# A nanobody against a putative quinol monooxygenase

The target is a putative quinol monooxygenase from Flavobacteriaceae, possibly one domain of a larger protein.

Target sequence: MKVYISAIITSKPEFQDEVREALMDLVKATQQEEACILYDLHQDIDDGNRFLFYEIWEDQEGLDKHNQMPHIKTFQAFSQGKLQVPVMVYKAMKI

Starting nanobody (VHH) sequence: DVQLVESGGGLVQAGGSLRLSCAASGFTISDILMYWGRQAPGKGREWVSGIFPSGNRTAYASSVKGRFTISRDNAKNTLYLQMNNLKPEDTALYYCVKQDYYTDEDSGKKGVYEYWGQGTQVTVSS

Co-folded model of the target and the binder:
Amino acid sequence: MKVYISAIITSKPEFQDEVREALMDLVKATQQEEACILYDLHQDIDDGNRFLFYEIWEDQEGLDKHNQMPHIKTFQAFSQGKLQVPVMVYKAMKI
Amino acid sequence: DVQLVESGGGLVQAGGSLRLSCAASGFTISDILMYWGRQAPGKGREWVSGIFPSGNRTAYASSVKGRFTISRDNAKNTLYLQMNNLKPEDTALYYCVKQDYYTDEDSGKKGVYEYWGQGTQVTVSS
Repeated sequence: MKVYISAIITSKPEFQDEVREALMDLVKATQQEEACILYDLHQDIDDGNRFLFYEIWEDQEGLDKHNQMPHIKTFQAFSQGKLQVPVMVYKAMKI
Repeated sequence: DVQLVESGGGLVQAGGSLRLSCAASGFTISDILMYWGRQAPGKGREWVSGIFPSGNRTAYASSVKGRFTISRDNAKNTLYLQMNNLKPEDTALYYCVKQDYYTDEDSGKKGVYEYWGQGTQVTVSS
């Protein structure tokens, strides 16, 4: 069963540019994963600190593998202290 | 055609320092995520530190943060790990790692895998 993810990443203003660049690098690596069907990143027009992911994964196993990938570990460690709030993640099914 | 050659390991007293080098060929290290991994005796492989392709954005495992520094020299196509204040628990075979990508021609499936060098041994005596 496909897994749908919406995620919100809100950088601190002083880290906006470096978080954006790290997220763009994350997109490139994630799109190469076998289970990644869609991994789109958008920046909120009204609040440039807010970054929005829309993701589609083949199954939960593929999403679990993704969460253990080096590019994810690197981003998680990199982002510490640079976000206004913890990453908000919404796992869903299509209706 | 891809090669990763680690060097700079050795025996060092606790509290000492070593600088590891990873000479890369067959690709440009600034185009992809690079990282150092390690494998202690009897343990699995552990992610240690990574550096993103754009800029010098770096990240560290909590066990090494503040002691280790990853860097790269794009002109030499070389990745470095400066290790300070070494502890016996840092004893491991250290690997330079790149992510690589493939598409299976028969199935059309894509994937990510890790290309690991041969490693360089770091031994920290108490």

All structures and binding changes here are computational predictions, and none has been confirmed by measurement. Numbering runs sequentially along each chain, not by an antibody scheme.

The starting binder lies across two helical stretches of the target and an adjoining loop. In CDR2, F52 reaches target A22, D25, T74, F75 and F78, while P53, S54 and R57 gather around target D25. The binder's L33, Y35, W47 and A59 cover the target helix running from P70 to F78. In CDR3, Q99 hydrogen-bonds to target H71, and Y101, K110, G111 and V112 surround target Q32.

Each variant is built from and compared with the template, the best design so far.

## 1. L33T, P53H and K109R

Together, L33T, P53H and K109R are predicted to be deleterious. In CDR1, L33 rests against target H71 and T74, whereas the shorter threonine makes no consistent contact. H53 adds a hydrogen bond to target D25 and R109 a salt bridge to target E34, but F52 loses target F75. The new polar bonds may not repay the lost hydrophobic packing, although no substitution is isolated. The starting design remains the template.

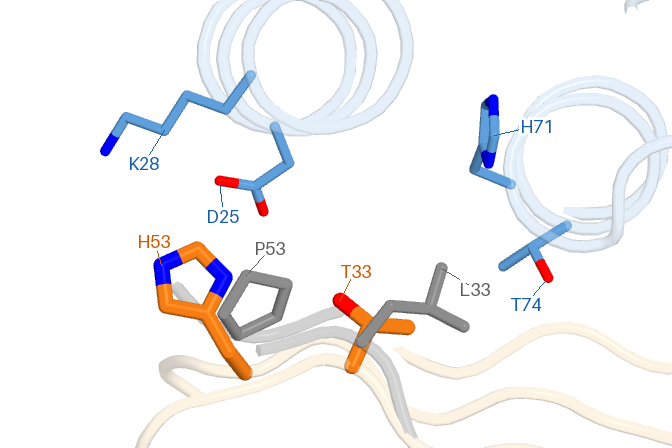
P53H and L33T near target D25, K28, H71 and T74, with old side chains in gray, new ones in orange and target residues in blue. Throughout, dashed lines are the polar contacts of just the one model drawn; the text counts only contacts that most of the models share.

## 2. E114D

Shortening this CDR3 side chain with E114D is predicted to be beneficial. The glutamate lies against target P70, while aspartate keeps the charge and only grazes that proline. No new contact explains the gain. E114D is carried into the template.

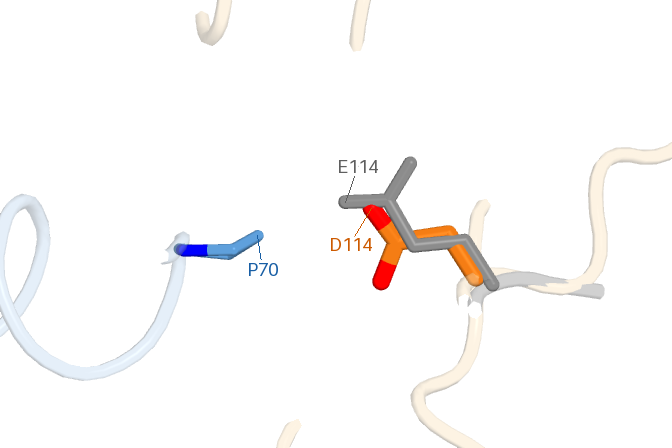
E114D beside target P70.

## 3. S54N

The CDR2 substitution S54N is predicted to be neutral. In the current template S54 only brushes target D25, and asparagine has no lasting contact with the target. There is apparently little to lose in this pose, and the template keeps serine.

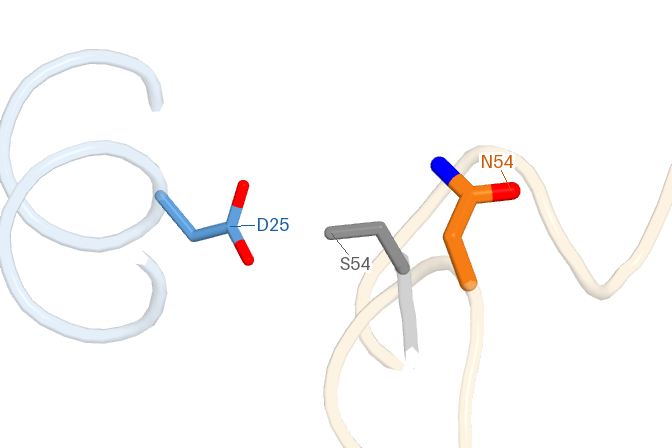
S54N near target D25.

## 4. S54R, K109Y and V112Q

Combining S54R, K109Y and V112Q is predicted to be strongly deleterious. The variant cannot be placed reliably on the target, so its contacts are unknown. In the template, S54 and K109 are marginal, while V112 lies against target Q32 and E33. Replacing that compact valine with a longer, polar glutamine could unsettle CDR3, but the other substitutions may also contribute.

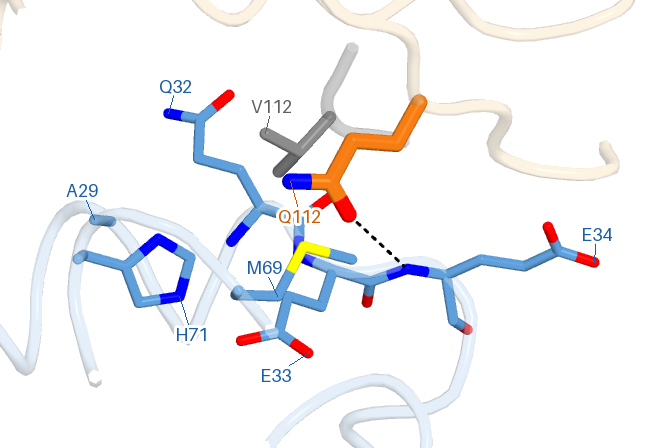
V112Q with target A29, Q32, E33, E34, M69 and H71.

## 5. F52W

On its own, F52W is predicted to be strongly deleterious. Phenylalanine spans the two target helices, touching A22 and D25 on one and T74, F75 and F78 on the other. Tryptophan retains only D25 and T74. A larger side chain thus covers less of the site, which suggests that the indole is too bulky to settle between the helices.

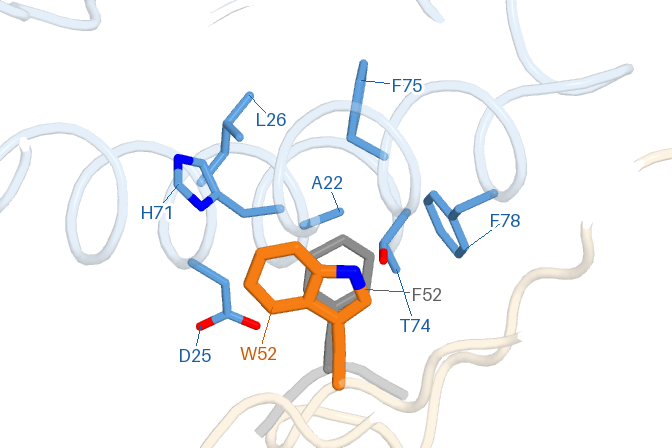
F52W among target A22, D25, L26, H71, T74, F75 and F78.

## 6. S54G, T58S and A59F

A strongly deleterious effect is predicted for S54G, T58S and A59F together. No dependable binding pose emerges. The template's S54 and T58 make only glancing contact, but A59 sits against target T74, A77 and F78. A ring in place of that methyl group is a plausible source of crowding, though this variant cannot separate the CDR2 changes.

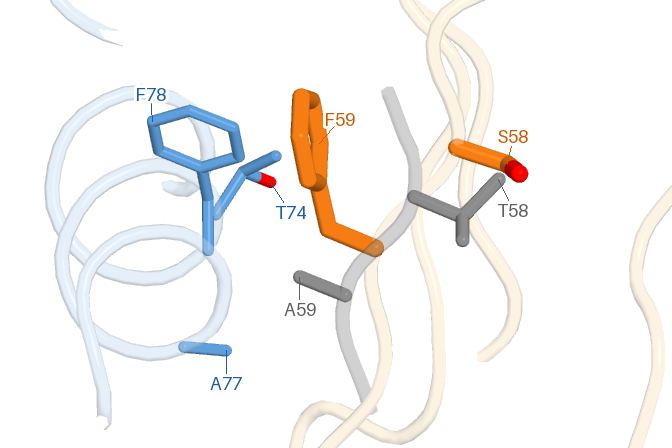
A59F and T58S near target T74, A77 and F78.

## 7. A59F

A59F alone is also predicted to be strongly deleterious. The model again finds no reliable pose, so this substitution is enough to produce an outcome like that of variant 6. Alanine probably lets CDR2 approach target T74, A77 and F78 closely, leaving no room for a phenyl ring.

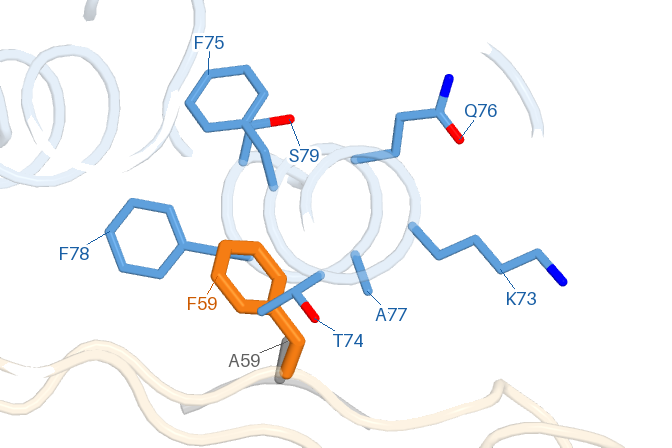
A59F laid onto the template's pose, beside target K73, T74, F75, Q76, A77, F78 and S79.

## 8. G50A and G111S

The pair G50A and G111S is predicted to be strongly deleterious. The placement of this variant is too uncertain to interpret. In the template, G50 of CDR2 just reaches target T74, and G111 of CDR3 forms a backbone-to-backbone hydrogen bond with target Q32. Glycine permits close approach and unusual backbone angles, so either added side chain might interfere.

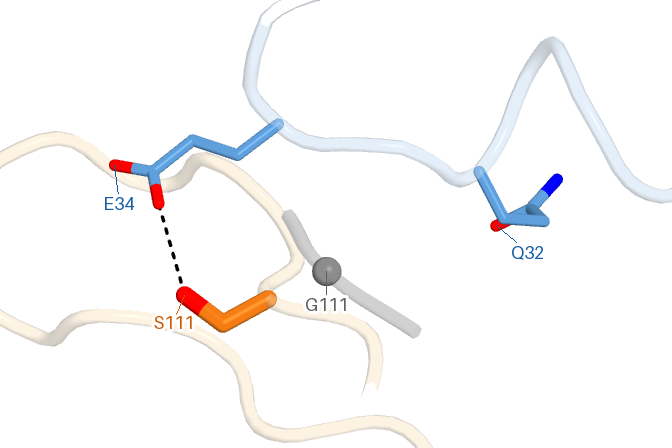
G111S near target Q32 and E34.

## 9. F52L and Y101L

Introducing F52L and Y101L is predicted to be beneficial. L52 keeps target A22, T74 and F78 but gives up D25 and F75. In CDR3, L101 retains the tyrosine's contact with target Q32 and adds A29, while the binder's T103 gains a hydrogen bond to Q32. Leucine may fit these helical surfaces more easily than a rigid ring, but the credit cannot be divided. Both substitutions enter the template.

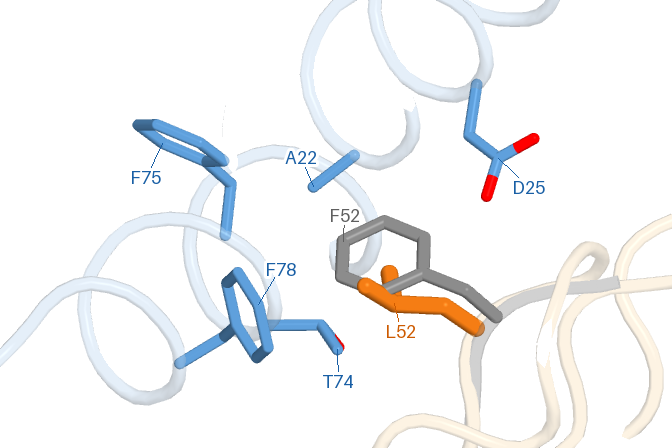
F52L among target A22, D25, T74, F75 and F78.

## 10. D31E, I32P and N56G

The set D31E, I32P and N56G is predicted to be beneficial. None of these binder positions holds a contact with the target before or after, and R57 loses its packing against target E21, so the contacts do not explain the improvement. Proline in CDR1 and glycine in CDR2 might favor suitable loop shapes, but that is conjecture. All three are carried forward.

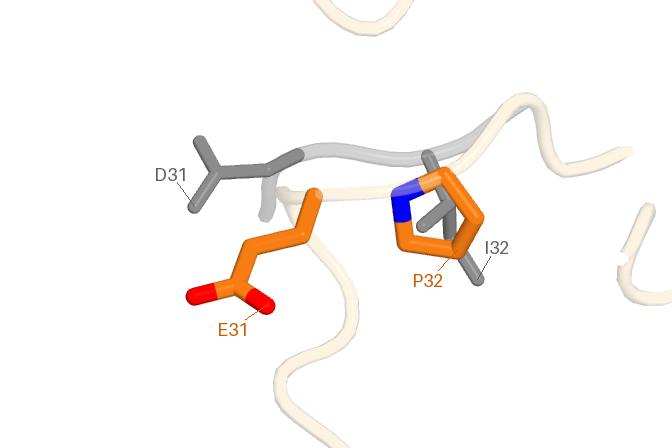
D31E and I32P, with no target residue close enough to be drawn.

## 11. P53D and L101W

P53D with L101W is predicted to be strongly deleterious. P53 rests against target D25, and aspartate there brings two negative charges together. W101 keeps target Q32 but loses A29, and the binder's T103 no longer hydrogen-bonds to Q32. Charge repulsion in CDR2 and a poorer fit in CDR3 are both reasonable explanations.

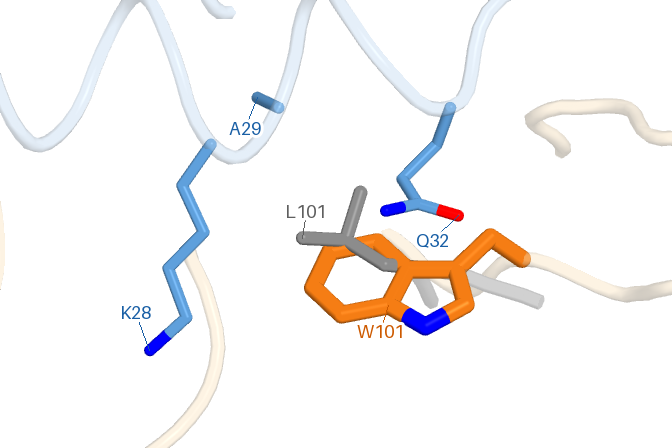
L101W beside target K28, A29 and Q32.

## 12. K110L

The single substitution K110L is predicted to be strongly deleterious. This CDR3 lysine hydrogen-bonds to the backbone of target Q31 and C36 while lying along Q32. Leucine preserves the Q32 contact but has no side-chain donor. The long reach and terminal amine of lysine therefore seem to anchor CDR3 where the target helix gives way to a loop.

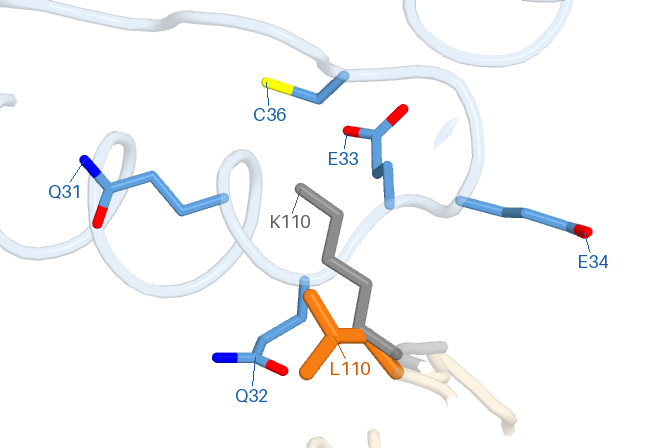
K110L with target Q31, Q32, E33, E34 and C36.

## 13. L33K, G50T and A59S

For L33K, G50T and A59S, the combined change is predicted to be strongly deleterious. The complex cannot be modelled with confidence. All three binder positions face target T74 in the template, with L33 also covering P70 and H71, and A59 covering A77 and F78. Adding charge, polarity and bulk to this close-fitting patch probably disrupts it, though the individual effects are unresolved.

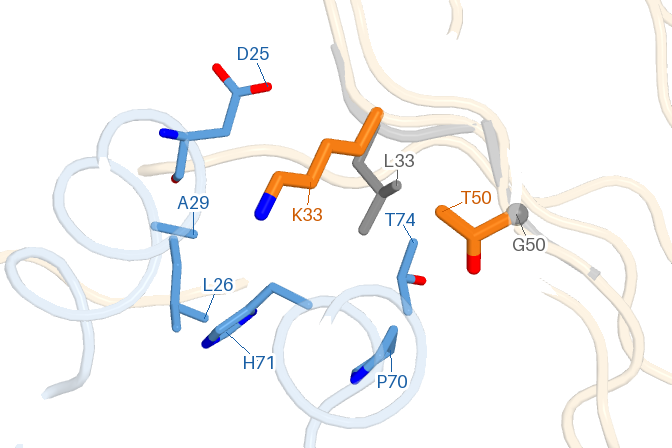
L33K and G50T laid onto the template's pose, near target D25, L26, A29, P70, H71 and T74.

## 14. T58L

T58L is predicted to be neutral. Threonine and leucine alike make only fleeting contact with target F78. Unlike its neighbor A59, this CDR2 residue appears too peripheral for extra hydrophobic surface to matter. The template retains T58.

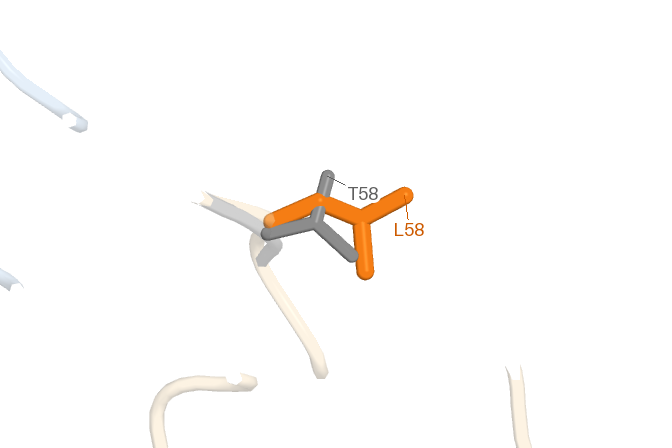
T58L, with no target residue near enough to be shown.

## 15. L52S and G111S

Pairing L52S with G111S is predicted to be strongly deleterious. L52 now contacts target A22 and T74, whereas serine merely skims D25. The binder also loses the hydrogen bond from W47 to target T74 and the backbone bond that S54 makes to D25 in this template. S111 preserves its backbone bond with target Q32, so suspicion falls more on the missing leucine, without clearing G111S.

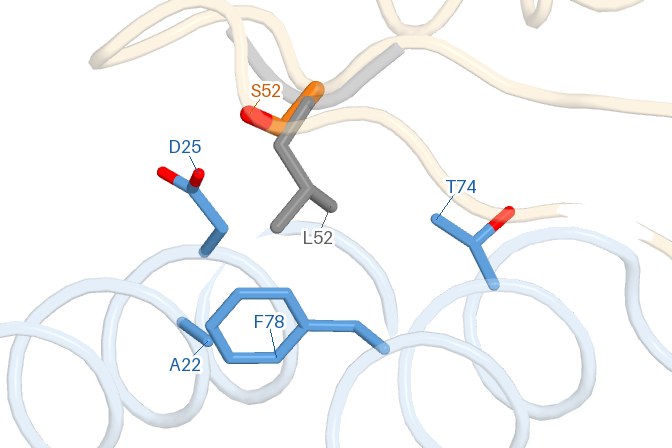
L52S among target A22, D25, T74 and F78.

## 16. A59V and D114Y

Taken together, A59V and D114Y are predicted to be deleterious. V59 touches the same target residues as alanine: T74, A77 and F78. Y114 lies against target P70 and hydrogen-bonds to H71, but the binder loses the bonds from Q99 to H71 and from T103 to Q32, along with the contact between L33 and P70. The tyrosine may displace existing interactions, and valine may be a tight fit.

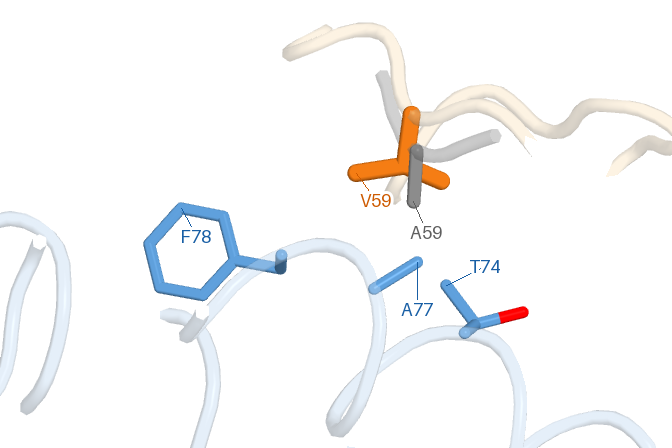
A59V against target T74, A77 and F78.

## 17. L101Y and K110Y

The CDR3 pair L101Y and K110Y is predicted to be strongly deleterious. Both tyrosines touch target Q32, but position 101 loses target A29 and the T103 hydrogen bond disappears, reversing the gains seen in variant 9. Y110 also lacks lysine's bonds to the backbone of target Q31 and C36. As with K110L, contact with Q32 seems a poor replacement for that anchor.

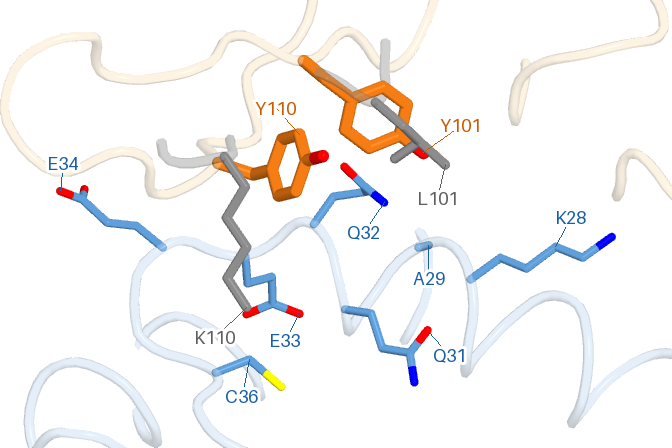
K110Y and L101Y with target K28, A29, Q31, Q32, E33, E34 and C36.

## 18. Y35H, L52V and S54Y

The variant carrying Y35H, L52V and S54Y is predicted to be strongly deleterious. In CDR1, H35 maintains the contact with target P70. However, V52 loses target A22 and scarcely reaches T74, and Y54 forfeits serine's hydrogen bonds to D25. The binder's L33 contact and W47 hydrogen bond with T74 also go. Valine may be too short to bridge the helices, although the loss at position 54 could matter too.

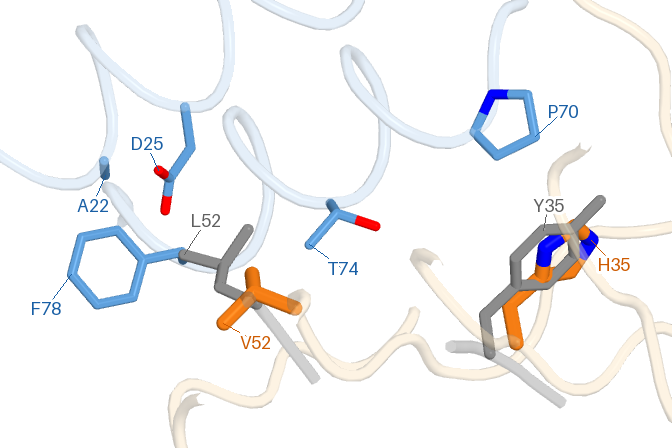
L52V and Y35H near target A22, D25, P70, T74 and F78.

## 19. L52W, G56N and L101W

Combining L52W, G56N and L101W is predicted to be strongly deleterious. W52 touches target D25, H71 and T74 but leaves A22, echoing variant 5. N56 stays clear of the target. W101 adds target K28 to A29 and Q32, yet the T103 hydrogen bond is lost again. Broader contact evidently need not mean a better fit, and the earlier F52W result makes position 52 a likely contributor.

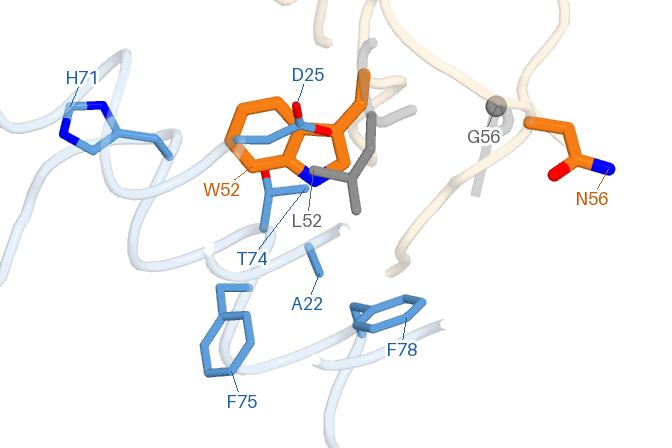
L52W and G56N near target A22, D25, H71, T74, F75 and F78.

## What the predictions favor

The best design is variant 10, which carries D31E, I32P, F52L, N56G, Y101L and E114D. It is predicted to be a large improvement on the start, and its interface is modelled with confidence.

Final sequence: DVQLVESGGGLVQAGGSLRLSCAASGFTISEPLMYWGRQAPGKGREWVSGILPSGGRTAYASSVKGRFTISRDNAKNTLYLQMNNLKPEDTALYYCVKQDLYTDEDSGKKGVYDYWGQGTQVTVSS

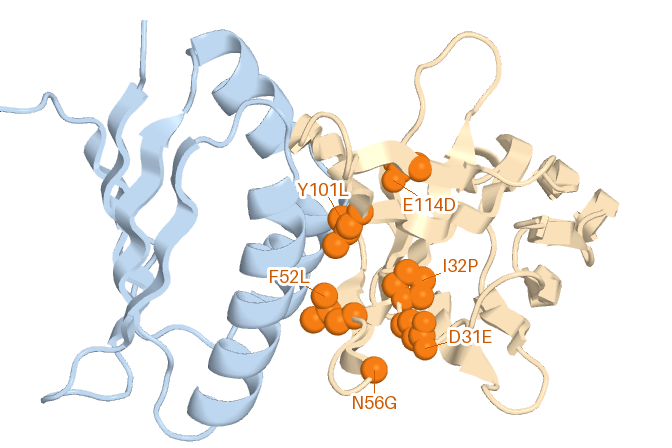
The final complex, with the target in pale blue, the binder in pale orange and side chains that differ from the start as orange spheres.

Around target T74, the predictions favor closely fitted, largely hydrophobic packing from the binder's L33, Y35, W47, L52 and A59, with a hydrogen bond from W47. Position 52 suits a medium-sized hydrophobe: leucine or phenylalanine fits, tryptophan is deleterious, and serine and valine appear only in deleterious combinations. Position 59 is best left as alanine.

On the target's acidic helix, the favored design sets P53 and the hydrogen-bonding S54 against D25, while R57 forms a salt bridge with E21. A negative charge beside D25 looks unfavorable.

In CDR3, the clearest preference is for K110, whose amine can reach the backbone of target Q31 and C36. L101 covers target A29 and Q32, T103 and the G111 backbone hydrogen-bond to Q32, V112 lies against Q32 and E33, and Q99 bonds to H71. Aspartate is favored over glutamate at binder position 114, for reasons the contacts leave open.

The predictions argue against bulky rings at binder positions 52 and 59 and against removing the lysine at 110. Less certainly, since these were changed only in combination, they discourage aromatics at 101, polar residues at 33 and replacing G50 or G111.